Biochemist: The target is RNA polymerase subunit sigma from Actinomycetes, possibly a single domain: MQRIVTLANAERAKAGCSPLRVNSRVQAAAQAHADDMAARNYYDHTSPDGSSAGDRMKRAGYRPGAWGENIHKSPKDPDTAMRDWMKSPGHRANILNCGYKDFGVGVNLSGNGPWWVQNFATKL

Here is the starting antibody Fv, numbered sequentially along each chain (H: heavy, L: light, target residues unprefixed): VH: QVQLVQSGAEVKKPGASVKVSCKASGYDINLGRLHWVRQAPGQGLEWMGYIFPRFGKTKYNEKFRGKATMTSDTSASTAYMELSSLRSDDTAVYYCARPSPDSLGFFYWGQGTTVTVSS VL: DIVMTQSPSTLSASVGDRVTITCKASQDILNAFAWYQQKPGKAPKLLISDASILQSGVPSRFSGSGSGTEFTLTISSLQPDDFATYFCQQYLSVPYTFGQGTKLEIK

Backbone model:
Amino acid sequence: MQRIVTLANAERAKAGCSPLRVNSRVQAAAQAHADDMAARNYYDHTSPDGSSAGDRMKRAGYRPGAWGENIHKSPKDPDTAMRDWMKSPGHRANILNCGYKDFGVGVNLSGNGPWWVQNFATKL
Amino acid sequence: QVQLVQSGAEVKKPGASVKVSCKASGYDINLGRLHWVRQAPGQGLEWMGYIFPRFGKTKYNEKFRGKATMTSDTSASTAYMELSSLRSDDTAVYYCARPSPDSLGFFYWGQGTTVTVSS
Amino acid sequence: DIVMTQSPSTLSASVGDRVTITCKASQDILNAFAWYQQKPGKAPKLLISDASILQSGVPSRFSGSGSGTEFTLTISSLQPDDFATYFCQQYLSVPYTFGQGTKLEIK
């Protein structure tokens, strides 16, 4: 997961954005979603109870003003996950949104995955 | 390649029911929510609700609660939407749709199923 | 329910024109917003997601802007293929809701 932070901030530097800072609560939300997708075998931004990434961050004790989420399934390494996200317009736009300040990465390496989550946010 | 292929057009009388199918290919239907959208003739789009097949969970627009029933058969990679007690104002094109992983906009659409209710 | 209101309802324009369609949300929806194009007898086609993100296969003459409660779709130089009906949508909260549509017609 540290590799994802390094790669995301490298792309942001090329785009002229400030680096994202890892926030422990944003990361807990991202990890919980990766673990839940793995455990219950689904692949959606919305949890089965209807929760959004913003709701998961609130549940983790973070108060988001703005937020975004990238998810990915199947890449076996962080470089492939990042490369695929950068090819996708919506995923790329989250990574390169200079307005986001806080970041968290979730990774679950279970055999039905791997599962990758990026959560982006600014404080309320 | 993700595809959503719907059942063919239906002509029904008032009081009957109809079950529209949406067969998914190119992805596992259990992985996420599949939505239903209706469009009455010459009208705009209305979100009817979704099903999350793995969990059997549904969410309905309250306008369609009691009218529509959404189900799935995951072994056939197929979602269904049944309309009961049909009336002439149920005449519409019914679409299944889903987002791609990179946003919640509906990137994938079925071709639509025309349901005509006439006496 | 979040009401999405498009303007204008009908727009007449010529090939080569720059056209703008607006959509207002009845409450703040951040950027949870999409634009669709629909031609007669066809399913809607997603043009723009997250207010401004152009989808794969959509010509670069299309662009979207806005956040919060006001959003715009712009076609910089109208082509014959662009005569269609356009719908906006919010997906911040259920029920997801669409605007009533804007029919773009040849002048």
């Amino acid at each position: 997961m540290q590799r994802i932070v390094t790669l995301a901030n490298a792309e942001r530097a090329k785009a002229g954005c400030s680096p994202l800072r890892v926030n422990s609560r944003v990361q807990a939300a991202a990890q919980a979603h990766a673990d839940d997708m793995a455990a219950r075998n689904y692949y959606d931004h919305t949890s089965p109870d209807g929760s959004s990434a913003g709701d998961r961050m609130k549940r983790a004790g973070y108060r988001p003003g703005a937020w975004g989420e990238n998810i990915h399934k199947s890449p076996k390494d962080p470089d492939t996950a990042m490369r695929d996200w950068m090819k996708s317009p919506g995923h790329r736009a989250n990574i390169l949104n200079c307005g986001y300040k806080d970041f968290g990465v979730g990774v679950n390496l279970s055999g039905n995955g791997p599962w990758w989550v990026q959560n982006f946010a600014t404080k309320l | 390649q993700v595809q959503l292929v719907q059942s063919g057009a239906e002509v029904k009388k008032p009081g009957a029911s109809v079950k529209v199918s949406c067969k998914a290919s190119g992805y596992d239907i259990n992985l996420g929510r599949l939505h239903w959208v209706r469009q009455a003739p010459g009208q705009g789009l209305e979100w009817m609700g979704y099903i999350f097949p793995r969990f059997g969970k549904t969410k309905y627009n309250e306008k369609f609660r009691g009218k529509a029933t959404m189900t799935s058969d995951t072994s056939a990679s197929t979602a269904y939407m049944e309309l009961s007690s049909l009336r002439s104002d149920d005449t519409a094109v019914y679409y299944c749709a889903r987002p791609s992983p990179d946003s919640l906009g509906f990137f994938y659409w079925g071709q639509g199923t025309t349901v005509t209710v006439s006496s | 329910d979040i009401v999405m209101t498009q303007s204008p309802s009908t727009l007449s324009a010529s090939v080569g024109d720059r056209v703008t369609i607006t959509c207002k949300a009845s409450q703040d929806i951040l950027n949870a917003f999409a634009w669709y194009q629909q031609k007669p007898g066809k399913a809607p086609k997603l043009l723009i997601s997250d207010a401004s993100i152009l989808q794969s296969g959509v010509p670069s003459r299309f662009s979207g802007s806005g956040s919060g409660t006001e959003f715009t779709l712009t076609i910089s130089s109208l082509q014959p293929d662009d005569f269609a009906t356009y719908f906006c949508q919010q997906y911040l909260s259920v029920p997801y809701t669409f605007g009533q549509g804007t029919k773009l017609e040849i002048k």

Structural biologist: All the structures and binding outcomes here are computed predictions, not measurements.

Biochemist: Is H:Arg54→Asn + H:Pro101→Glu expected to enhance or reduce affinity?

Structural biologist: It is expected to reduce it. H:Asn54 hydrogen-bonds to the backbone of Arg40 and Asn41 but loses arginine's packing against Asn41. H:Glu101 keeps proline's contacts and adds a hydrogen bond to Tyr43. Partly burying a charge may cost more than that bond returns, but neither substitution is tested alone.

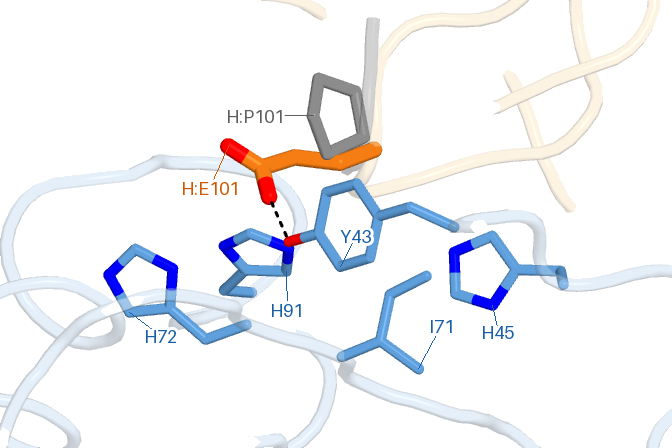
H:Pro101→Glu near Tyr43, His45 and His91, with the old side chain gray, the new one orange and target residues blue. These views use one predicted model apiece and draw its polar contacts as dashes; a bond that most other predictions lack is treated as absent in the text.

Biochemist: Would H:Gly32→His + H:Phe52→Asn hurt the binder's grip?

Structural biologist: Yes, predicted binding weakens greatly. In the baseline, H:Gly32 grazes Tyr43 and Asp44, while H:Phe52 rests against Tyr42 and Pro48. The variant cannot be placed reliably, so crowding by histidine and loss of aromatic packing are only possible explanations.

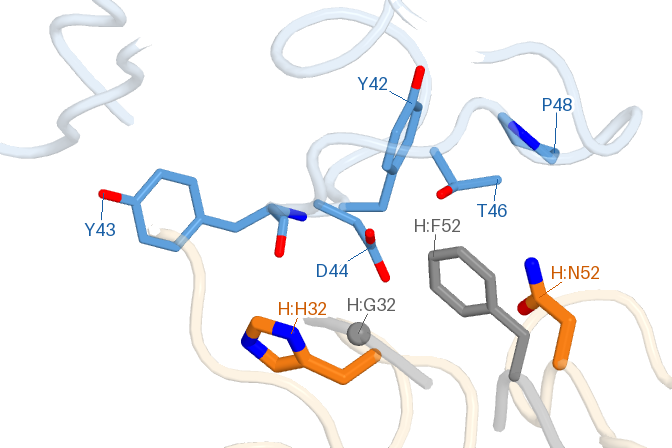
H:Gly32→His + H:Phe52→Asn near Tyr42, Tyr43, Asp44 and Pro48.

Biochemist: How does H:Arg33→Ser + H:Phe55→Glu bind compared with the baseline?

Structural biologist: Far more weakly, by prediction, with no dependable bound structure. H:Arg33 forms a salt bridge with Asp44, and H:Phe55 lies against Arg40, Tyr42 and Pro48. Serine cannot supply that charge, and glutamate is probably a poor replacement for the ring.

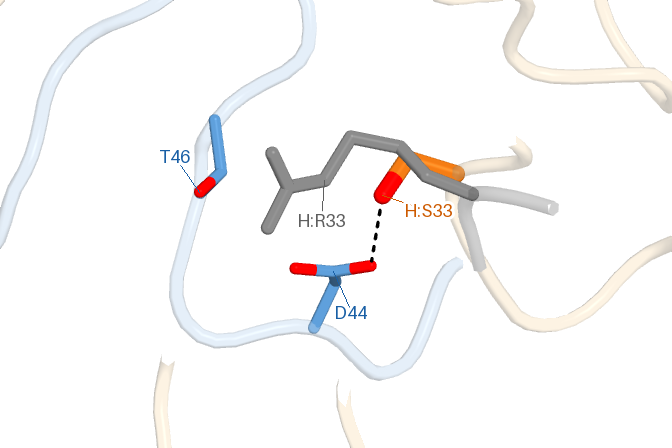
H:Arg33→Ser beside Asp44 and Thr46.

Biochemist: Should I expect H:Lys57→Leu + L:Ile53→Val to boost binding?

Structural biologist: Yes, a large boost is predicted, and this becomes the baseline. The contacts don't explain it: H:Leu57 meets Pro48 as lysine does, and L:Val53 keeps isoleucine's partners, Pro89 and Ala93, on a target helix.

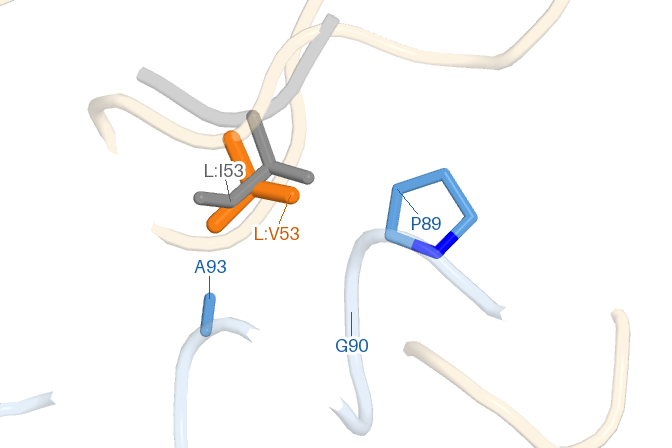
L:Ile53→Val beside Pro89, Gly90 and Ala93.

Biochemist: Is H:Arg33→Ser + L:Leu30→Ser likely to raise or lower affinity?

Structural biologist: It is expected to lower it sharply. In the baseline, H:Arg33 pairs with Asp44 and hydrogen-bonds to the backbone of Thr46 and Ser47, whereas L:Leu30 only brushes Gly65 and Trp67. The variant's placement is uncertain. Both variants lacking this arginine fare badly, suggesting it is an anchor, though each carries another substitution.

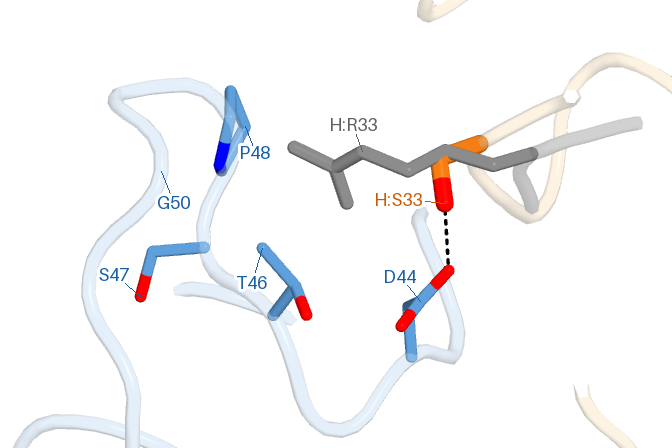
H:Arg33→Ser near Asp44, Thr46 and Ser47.

Biochemist: Would H:Leu57→Lys + H:Pro101→His loosen the grip?

Structural biologist: No, it is predicted to improve it, and both enter the baseline. The restored H:Lys57 still touches Pro48. H:His101 sits against Tyr43 as proline does, adds a hydrogen bond to that residue's backbone, and bonds through its own backbone to His91 as well as His45. Those polar contacts may account for the gain.

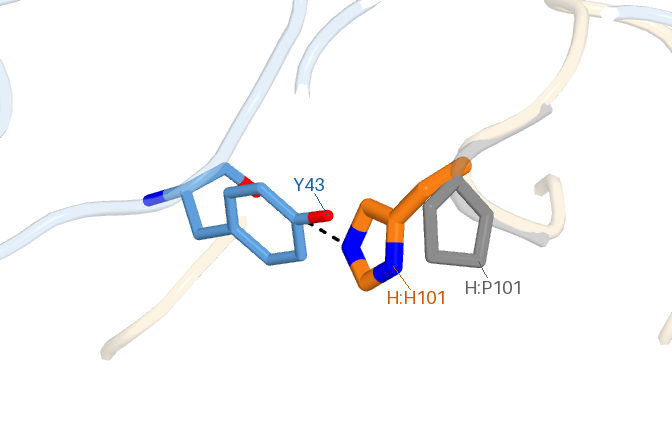
H:Pro101→His beside Tyr43.

Biochemist: Describe how H:Tyr50→Arg + H:Phe52→Leu compares with the baseline.

Structural biologist: Its modelled binding is far weaker, and no trustworthy arrangement emerges. H:Tyr50 only skims Thr46 and Gly50, but H:Phe52 nestles against Tyr42, Asp44 and Pro48. Leucine may be unable to replace that flat ring, or the new arginine may disturb its surroundings.

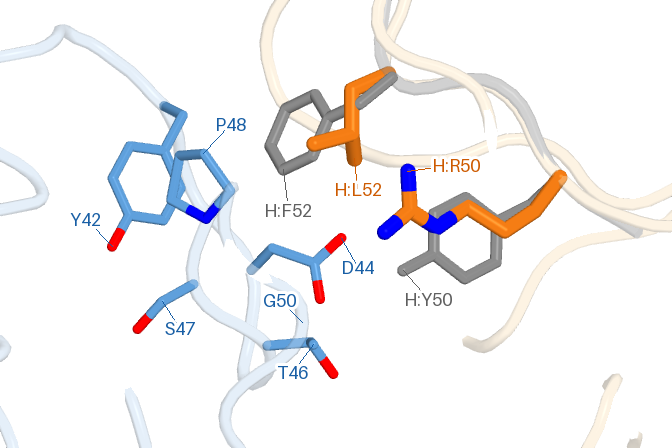
H:Tyr50→Arg + H:Phe52→Leu near Tyr42, Asp44, Thr46 and Pro48.

Biochemist: Should I expect a boost from L:Ala32→Lys?

Structural biologist: Yes, a boost is predicted, and the baseline takes it up. Alanine makes no lasting target contact, whereas L:Lys32 lies along Trp67 and hydrogen-bonds to its backbone. Lysine's long hydrocarbon stem and polar tip seem to suit this strand.

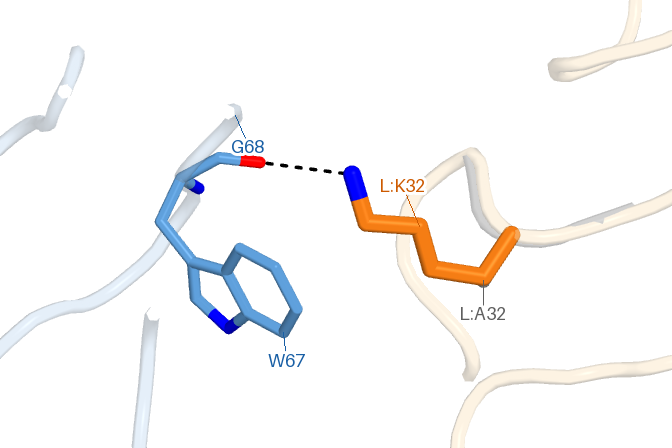
L:Ala32→Lys beside Trp67 and Gly68.

Biochemist: Is H:Asp102→Leu expected to be affinity-enhancing or affinity-reducing?

Structural biologist: Expected to be reducing. Aspartate hydrogen-bonds to Ser88 and the Gly90 backbone, near the start of a helix. Leucine's side chain can do neither and retains only contact with His91. Packing against Asp44 and His45 also slips elsewhere. The site appears to favor a hydrogen-bond acceptor.

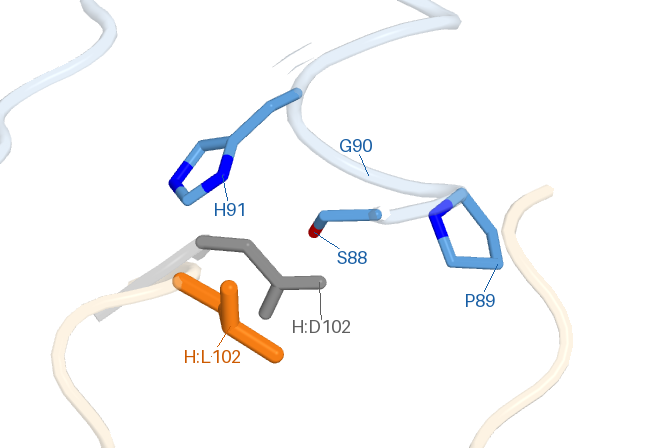
H:Asp102→Leu near Ser88, Gly90 and His91.

Biochemist: Would L:Val53→Met hurt the binder's hold?

Structural biologist: Yes, it is predicted to weaken binding. Valine sits against Pro89, while methionine contacts Ala93 instead. A longer, more flexible side chain probably fits this helix surface less well.

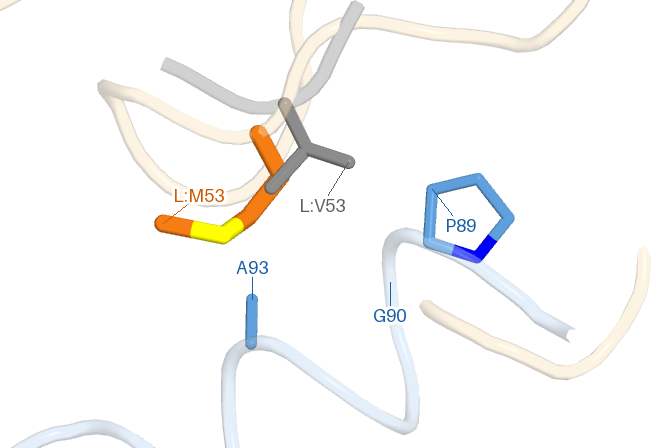
L:Val53→Met beside Pro89, Gly90 and Ala93.

Biochemist: How does H:Arg54→Asn + L:Leu92→Ile bind relative to the baseline?

Structural biologist: About equally in the prediction, so the baseline stands. H:Asn54 preserves the hydrogen bond to the Asn41 backbone but not the packing, and H:Leu31 shifts from Tyr42 to Asn41. L:Ile92 gives up only a glancing contact with Trp67. This hints that H:Glu101 is the liability in the earlier pairing with H:Asn54, although the backgrounds differ.

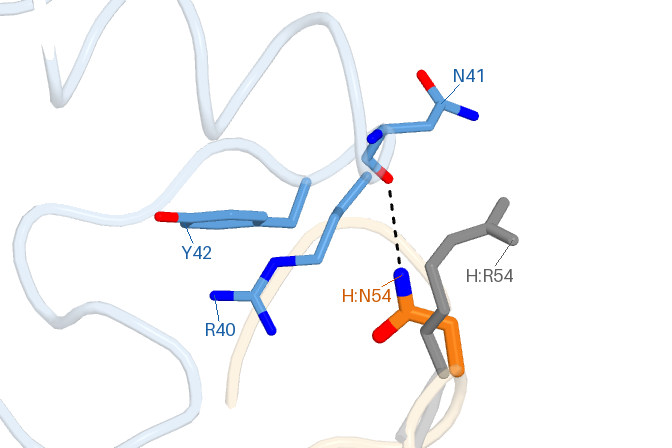
H:Arg54→Asn near Arg40, Asn41 and Tyr42.

Biochemist: Should I expect L:Gln55→Glu to strengthen binding?

Structural biologist: No, expect essentially no change, and the baseline stays. Neither residue engages the target consistently. H:Asp102 loses its contacts with Gly90 and His91 at no evident cost, so its bond to Ser88 may matter more.

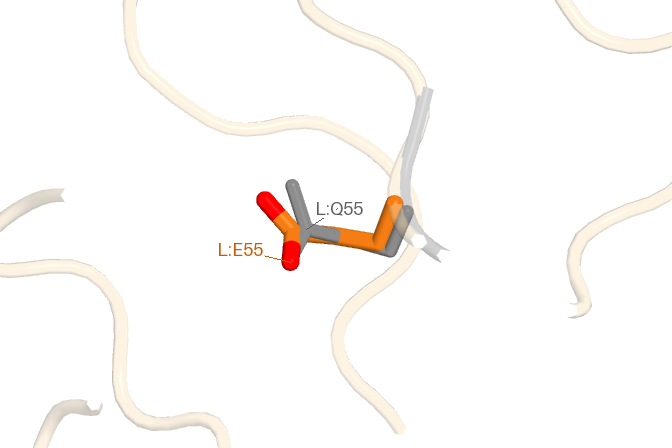
L:Gln55→Glu, with no target residue near enough to draw.

Biochemist: Is L:Lys32→Trp + L:Val53→Leu expected to enhance or reduce affinity?

Structural biologist: A reduction is expected. L:Trp32 still touches Trp67 but lacks lysine's hydrogen bond to its backbone. L:Leu53 keeps Pro89 and also reaches Gly90. The missing bond, the extra bulk at the helix, or both could be responsible.

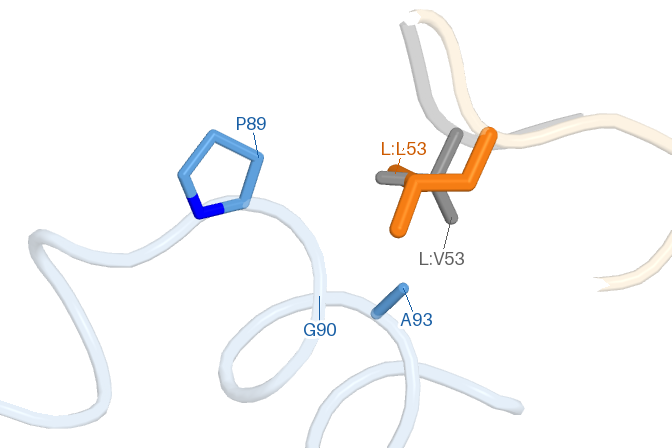
L:Val53→Leu beside Pro89, Gly90 and Ala93.

Biochemist: Would H:Leu31→Met + H:His101→Gly hurt the grip?

Structural biologist: No, predicted binding holds about steady, and neither is kept. H:Met31 retains leucine's contacts with Tyr42 and Tyr43 and extends to Asn41 and Lys73. H:Gly101 loses Tyr43 and His91 but keeps the backbone bond to His45. A gain may offset a loss, or both may matter little.

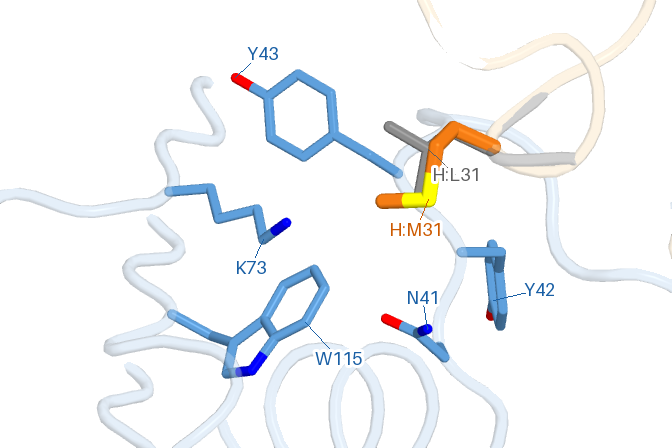
H:Leu31→Met near Asn41, Tyr42, Tyr43 and Lys73.

Biochemist: Which design ranks highest overall?

Structural biologist: The one carrying H:Pro101→His + L:Ala32→Lys + L:Ile53→Val, which has a confidently modelled interface and is predicted to bind far better than the start: VH: QVQLVQSGAEVKKPGASVKVSCKASGYDINLGRLHWVRQAPGQGLEWMGYIFPRFGKTKYNEKFRGKATMTSDTSASTAYMELSSLRSDDTAVYYCARPSHDSLGFFYWGQGTTVTVSS VL: DIVMTQSPSTLSASVGDRVTITCKASQDILNKFAWYQQKPGKAPKLLISDASVLQSGVPSRFSGSGSGTEFTLTISSLQPDDFATYFCQQYLSVPYTFGQGTKLEIK

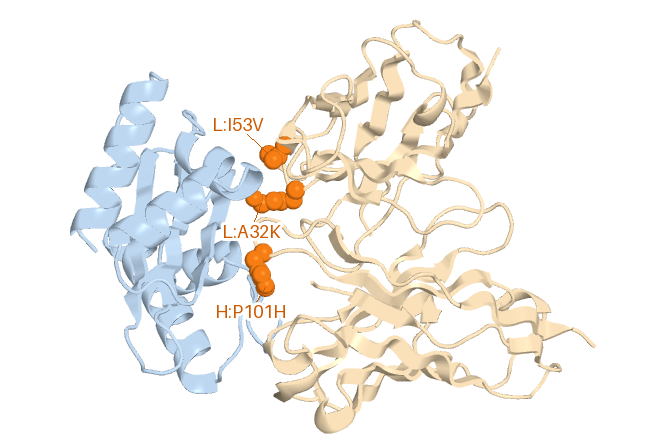
The final complex, with the target pale blue, the binder pale orange and side chains that differ from the start as orange spheres.

Biochemist: What does this target want from a binder?

Structural biologist: Along the stretch from Arg40 to Pro48, the predictions favor a positive H:Arg33 opposite Asp44, aromatic H:Phe52 and H:Phe55 against Tyr42 and Pro48, and a hydrophobic residue like H:Leu31 beside Tyr43, though that evidence comes from paired substitutions. H:His101 suits Tyr43 without appearing essential.

At the helix, they favor a hydrogen-bond acceptor, H:Asp102, near Ser88 and a compact L:Val53 against Pro89. On the strand, they favor L:Lys32, which offers Trp67 both packing and a hydrogen bond. They argue against removing H:Arg33 or those aromatic rings, making H:Asp102 hydrophobic, lengthening L:Val53 and, more tentatively, introducing H:Glu101 or L:Trp32.